User: The target is flavodoxin: MKKLAVVFWTGTGNTENMANAIIEGANCLNTENDLFFSDDFNANMIDDYEVIAFGCPAMGDEELEDSFEELFESCEDKLPNKKVALFGSYEWNNGEWMEEWTKRTKDLGAILVTDSLAVYDNPSDEDLEKCREFGIACAKA
The starting design is a 67-residue minibinder: NRAARRRLRRFLRSFRIFLRSDRKMRRKMRKSGGSKRSKKKRRKFRRRSARNLAWYRRMYPELVRQL

A model of the two together, with the target as the first chain:
Amino acid sequence: MKKLAVVFWTGTGNTENMANAIIEGANCLNTENDLFFSDDFNANMIDDYEVIAFGCPAMGDEELEDSFEELFESCEDKLPNKKVALFGSYEWNNGEWMEEWTKRTKDLGAILVTDSLAVYDNPSDEDLEKCREFGIACAKA
Amino acid sequence: NRAARRRLRRFLRSFRIFLRSDRKMRRKMRKSGGSKRSKKKRRKFRRRSARNLAWYRRMYPELVRQL
């Protein structure tokens, strides 16, 4: 069993920049960690990892992107007692999609191993430090 | 003002990305079968698609007004 899968969708590249920093942070530990575009991940792979970090930006009126929503829904039966972490970027609201997504994930019975991470627009150097810390937390969980 | 123009540009970029993503998902839903589960997924997708499109259409004139 590997330690961490970082699974993300990105539109403008902001969430991808977060995902890269997250995996960079996790890779400072002596653990096996993999990075996936959402199209390359499916629910059958969940049991291969101790921790899943899901990443998706806010789209429309505080929603997950449609293909990522379908992926996440397909994973829901495997989330009870699963170690999970959530991250993403937003461009025009206050990060409310992340609050809703966090509640949804907790209600499914997942164990959120670190605070969900929402970043406004293109991540700053300070935001990328938070992403590296987020990755370290996932790799230690 | 410059902040308003930046917000509008980001909004339009998000709208283009939404439309491309929505088109890809619509093609996927046309290929899905006639099972009860598949029909439920298509209904959920149609509701989400319509809601998001309405939101983009409603927000556009609001952002233009701020210029």
How does it sit?

Advisor: Two helices rich in arginine and lysine lie against an acidic surface. Helix 1 runs past the target's Asp121, Glu91 and Trp92 toward Glu70, while helix 2 follows the target from Gly60 to Glu73. All structures and binding outcomes here are computed, not measured.

User: For the first round, is my colleague right that the binder edits Arg48Gln/Arg51Tyr weaken binding?

Advisor: Yes, predicted binding is weaker. Both helix 2 arginines form salt bridges with target Glu63, and Arg48 also pairs with target Asp66. The variant cannot be placed reliably, but losing positive charge beside these carboxylates is a plausible cause.

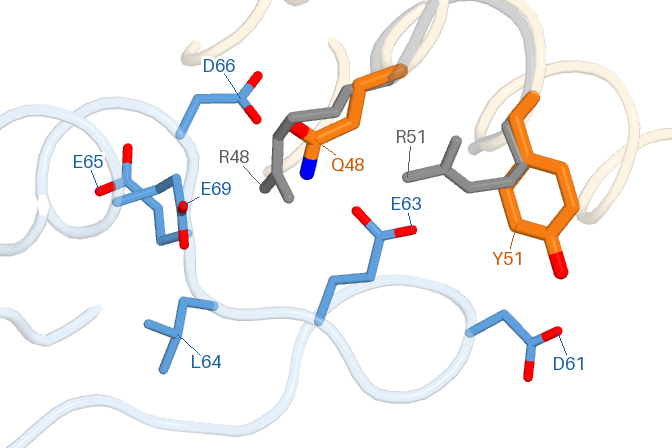
Arg48Gln/Arg51Tyr overlaid on the earlier pose near target Glu63 and Asp66, with old side chains gray, new ones orange and target residues blue. Dashes in these pictures mark polar contacts in a single prediction; a bond that most other predictions lack is treated as absent in the text.

User: Would Arg13His/Asn52Leu hurt the binder's grip?

Advisor: Yes, it is expected to weaken binding. In helix 1, Arg13 pairs with target Glu91; in helix 2, Asn52 hydrogen-bonds to target Glu63. Histidine is mostly neutral and leucine's side chain cannot hydrogen-bond, so either could be responsible. The new contacts are uncertain.

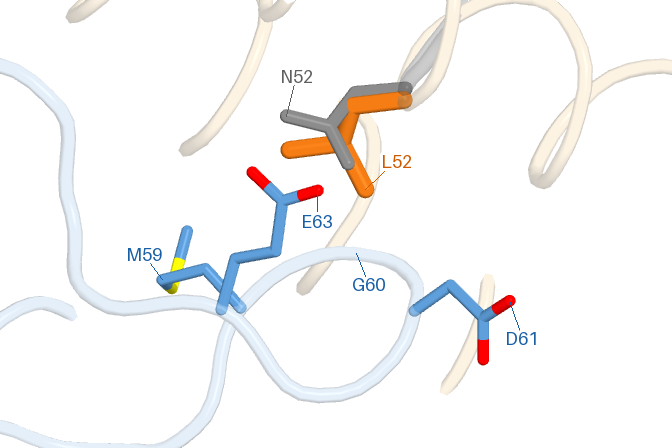
Asn52Leu overlaid on the earlier pose near target Gly60, Asp61 and Glu63.

User: What's the verdict on Arg48Lys/Arg51Pro?

Advisor: Unfavourable, with weaker predicted binding. No dependable pose emerges. Lysine keeps its charge, but proline cannot replace Arg51's salt bridge to target Glu63 and may distort helix 2.

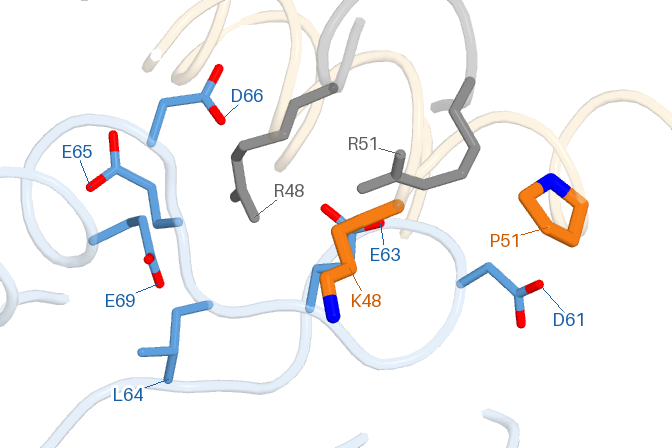
Arg48Lys/Arg51Pro overlaid on the earlier pose near target Glu63, Asp66 and Glu69.

User: Summarise the binding consequence of Arg16Gly/Lys28Arg.

Advisor: Reduced binding is predicted, so the start remains the incumbent, the best design so far. Arg16 has no stable target contact, while Lys28 pairs with target Glu70. Glycine may loosen helix 1, but the variant's placement is uncertain and neither edit is tested alone.

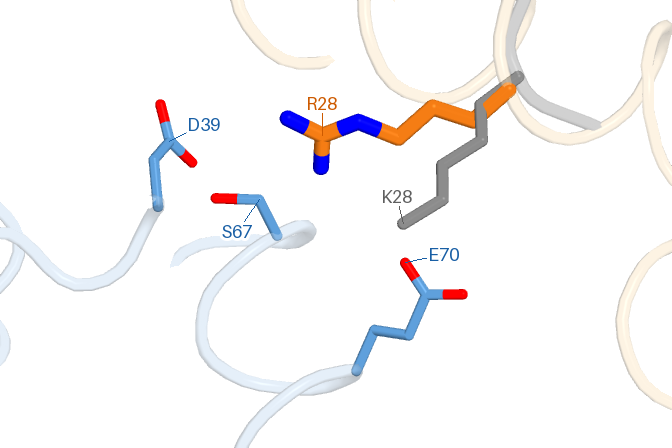
Lys28Arg overlaid on the earlier pose near target Asp39, Ser67 and Glu70.

User: Hypothetically, would Asp22Ala/Trp55Ala make binding worse or better?

Advisor: Far better in the prediction, and this becomes the incumbent. In helix 1, Asp22 sits near the like-charged target Asp66, which Ala22 only grazes. In helix 2, Trp55 rests against target Gly60, Asp61 and Trp92, whereas Ala55 keeps only Asp61. The binder's Arg7 and Phe11 now reach Trp92, though Ser14 and Asn52 lose contacts. Relief of repulsion and reduced bulk may both contribute.

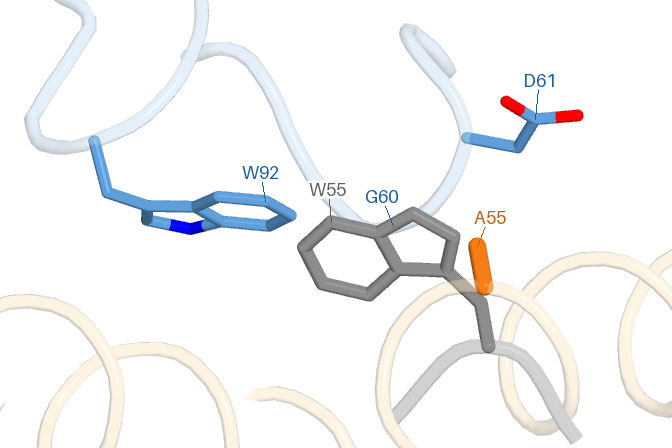
Trp55Ala beside target Gly60, Asp61 and Trp92.

User: Is the effect of Met25Tyr/Met29Leu on affinity positive, negative or null?

Advisor: Positive, as modelled, and both helix 1 edits carry forward. Tyr25 keeps methionine's contacts with target Asp66, Ser67 and Glu70, adding a hydrogen bond to Glu70. Met29 only brushes that glutamate and Leu29 makes no lasting contact, so position 25 is the likelier, though unproven, contributor.

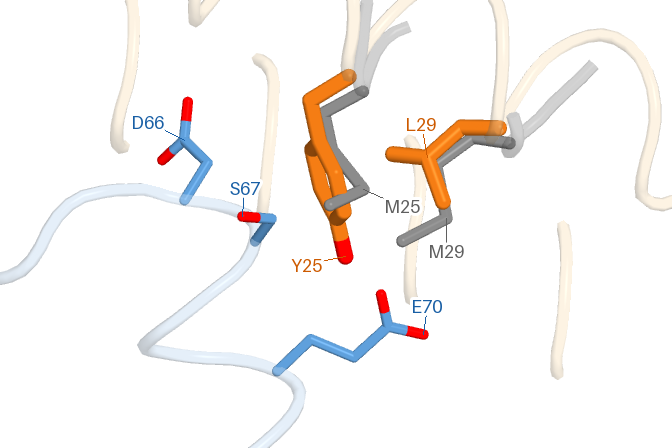
Met25Tyr/Met29Leu with target Asp66, Ser67 and Glu70.

User: My colleague thinks Ser14Leu binds more poorly than the incumbent. Is that true?

Advisor: Yes, predicted binding is far weaker. In the incumbent, Ser14 of helix 1 hydrogen-bonds to target Trp92. Leucine touches that tryptophan but loses the bond, and contacts shift along both helices. The site seems to suit a small polar residue.

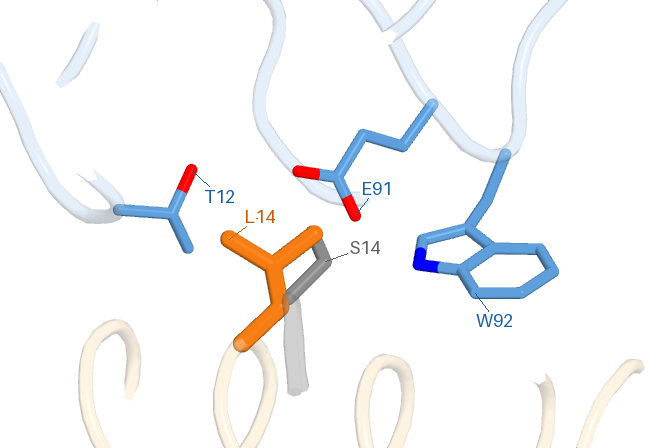
Ser14Leu beside target Thr12, Glu91 and Trp92.

User: Would Arg7Tyr/Asn52Leu hurt the grip?

Advisor: Yes, the computed loss is large. Arg7, in helix 1, no longer holds a steady contact, but Asn52 nestles against target Gly60 and Glu63 and hydrogen-bonds to the Asp61 backbone. Leucine would forfeit that bond, although without a trustworthy pose neither edit can be singled out.

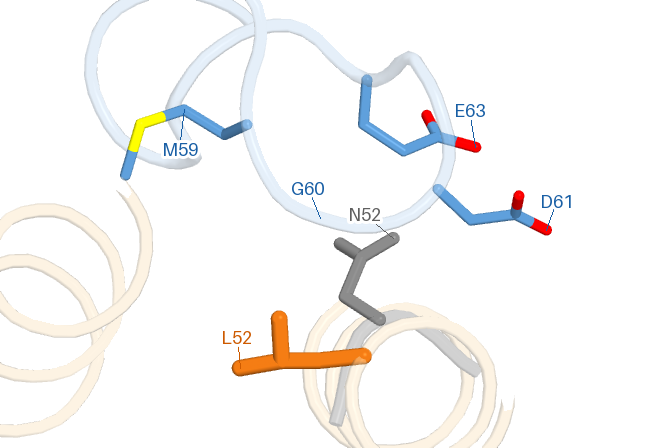
Asn52Leu overlaid on the earlier pose near target Met59, Gly60, Asp61 and Glu63.

User: What's the verdict on Asn52Asp?

Advisor: Strongly unfavourable for predicted binding. Aspartate has asparagine's shape but lacks its hydrogen-bond donor, and would bring negative charge near target Asp61 and Glu63. That may explain why no convincing pose appears.

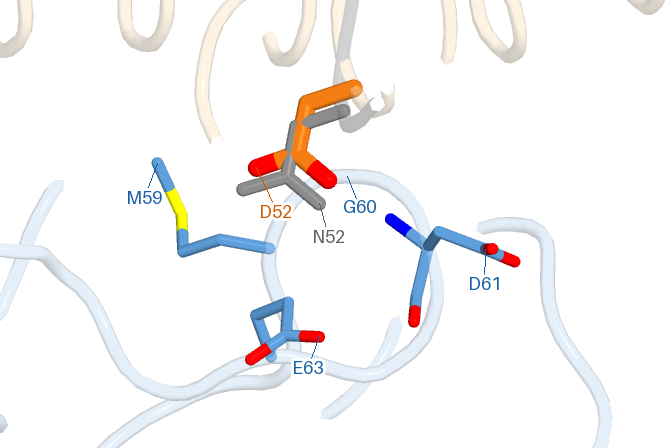
Asn52Asp overlaid on the earlier pose near target Gly60, Asp61 and Glu63.

User: Summarise what Arg7Leu does to binding.

Advisor: Greatly reduced binding is predicted. The variant has no reliable placement, and the incumbent's contacts don't explain the loss. Arg7 may supply longer-range attraction to the acidic target.

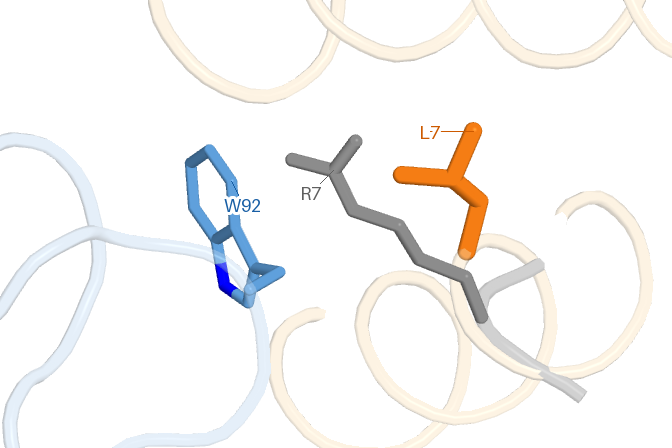
Arg7Leu overlaid on the earlier pose near target Trp92.

User: Would Phe18Tyr/Arg48Lys make binding worse or better?

Advisor: Neither, by the prediction, so the incumbent stays. Either ring at position 18 in helix 1 touches target Met59. Lys48 keeps the salt bridge to target Asp66 and the hydrogen bond to the Leu64 backbone, which may be enough despite losing the Glu63 bridge and Glu69 contact.

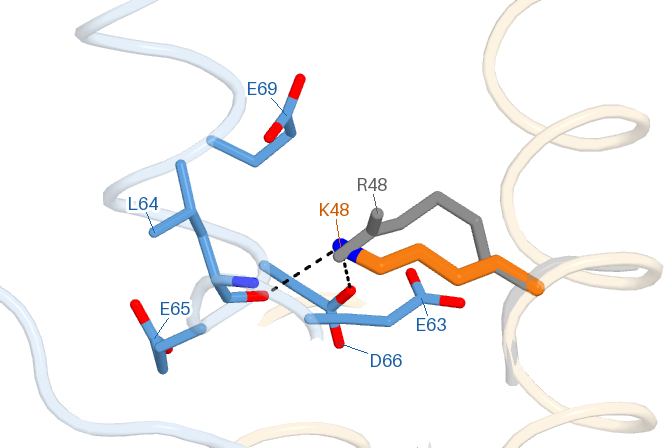
Arg48Lys beside target Glu63, Leu64, Asp66 and Glu69.

User: Is the effect of Ala55Glu on affinity positive, negative or null?

Advisor: Sharply negative, as computed. Ala55 lies against target Asp61, so glutamate would probably be repelled, though its own contacts cannot be assigned.

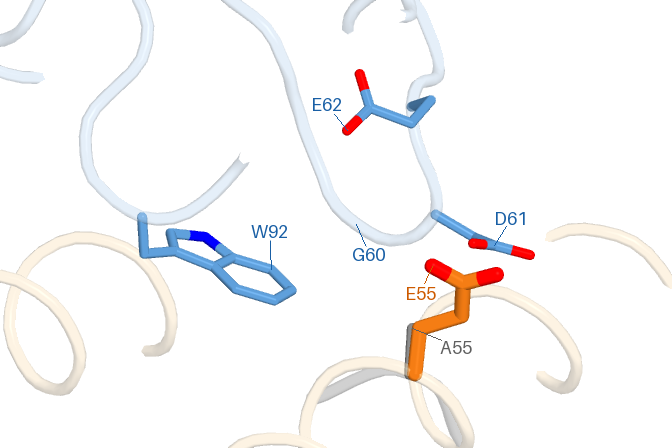
Ala55Glu overlaid on the earlier pose near target Asp61, Glu62 and Trp92.

User: Does Tyr25Phe bind more poorly than the incumbent, as my colleague thinks?

Advisor: No, it is predicted to bind more strongly and becomes the incumbent. Phenylalanine still covers target Asp66, Ser67 and Glu70, so the lost hydrogen bond appears dispensable. The binder's Phe45 gains contact with target Glu69 and Glu70, and Arg48 pairs with Glu69, suggesting that helix 2 seats better there.

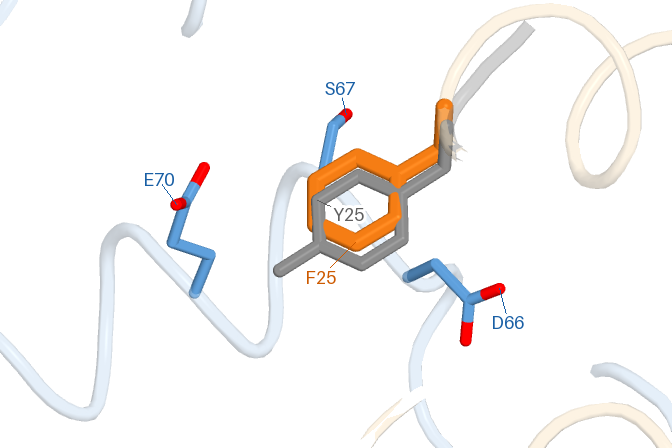
Tyr25Phe beside target Asp66, Ser67 and Glu70.

User: Would Ser14His/Phe25Tyr hurt the grip?

Advisor: Yes, modelled binding is much weaker. His14 trades serine's hydrogen bond to target Trp92 for one to the Ala58 backbone, and presses against target Met59, Glu91 and Trp92. Tyr25 regains its bond to target Glu70 but undoes the previous round's favourable edit.

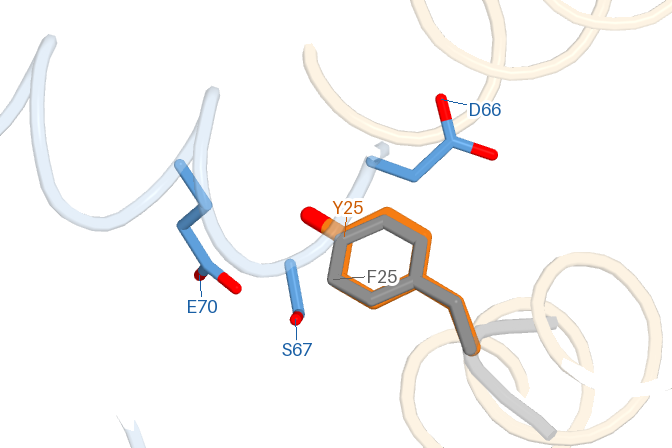
Phe25Tyr beside target Asp66, Ser67 and Glu70.

User: What's the verdict on Ser14His alone?

Advisor: Unfavourable, though the predicted loss is smaller than with Tyr25. Histidine again bonds to target Ala58 instead of Trp92, and the binder's Asn52 loses its packing against target Gly60 and Glu63. As with leucine, extra bulk may disturb the neighbouring fit.

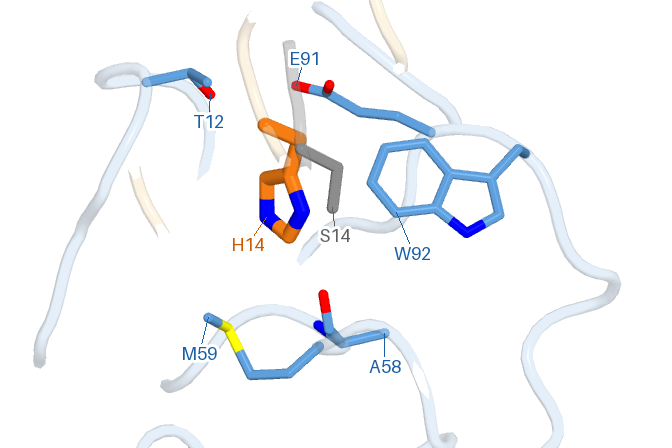
Ser14His beside target Ala58, Met59 and Trp92.

User: Summarise the binding consequence of Arg10Lys.

Advisor: Essentially unaltered binding is expected, and the incumbent stays. Lysine gives up this helix 1 arginine's contacts with target Glu91 and Tyr120, but touches Trp92 and keeps the Asp121 salt bridge. Charge may matter more than shape here.

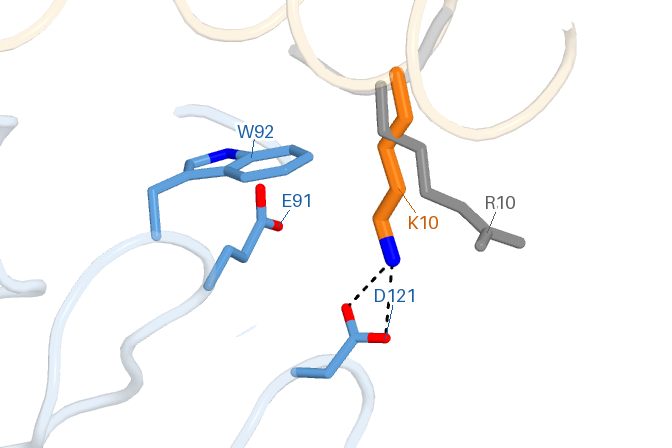
Arg10Lys near target Glu91, Trp92 and Asp121, with the old binder overlaid on the new pose.

User: Which design is best overall, and what does this target want?

Advisor: The best carries Asp22Ala/Met25Phe/Met29Leu/Trp55Ala and is predicted to bind far better than the start, with a confidently modelled interface.

Its sequence is: NRAARRRLRRFLRSFRIFLRSARKFRRKLRKSGGSKRSKKKRRKFRRRSARNLAAYRRMYPELVRQL

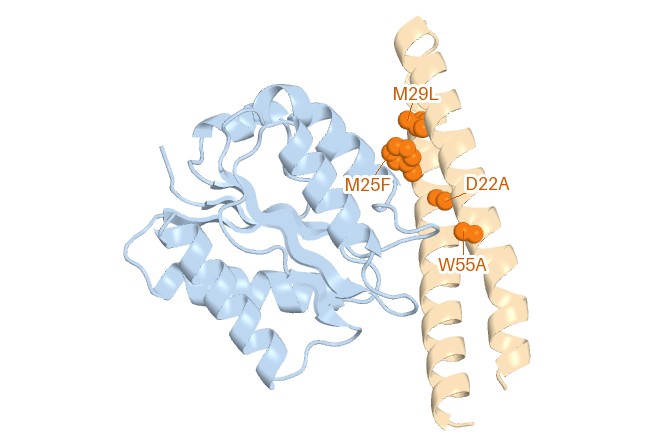
The final complex, with the target pale blue, the binder pale orange and side chains changed from the start as orange spheres.

The predictions favor positive side chains facing the target's carboxylates: binder Arg10 and Arg13 at target Asp121 and Glu91; Arg48 and Arg51 around target Glu63; and Lys28, Lys41 and Lys44 at target Glu70 and Glu73. Lysine appears tolerated at binder positions 10 and 48, and Arg7 is worth keeping despite lacking a steady contact.

They also favor small hydrogen-bonding residues against the target's loops, namely binder Ser14 at target Trp92 and Asn52 at the target's Asp61 backbone. Phenylalanine is preferred to tyrosine at binder position 25, with Phe11, Ile17, Phe45 and Tyr56 supplying further packing. Alanines at 22 and 55 are favored as a pair.

The predictions argue against bulk at binder position 14, acidic residues at 52 or 55, and removing the charges at 48 and 51 together. Glycine and proline within the helices are also suspect, although each appears only alongside another edit.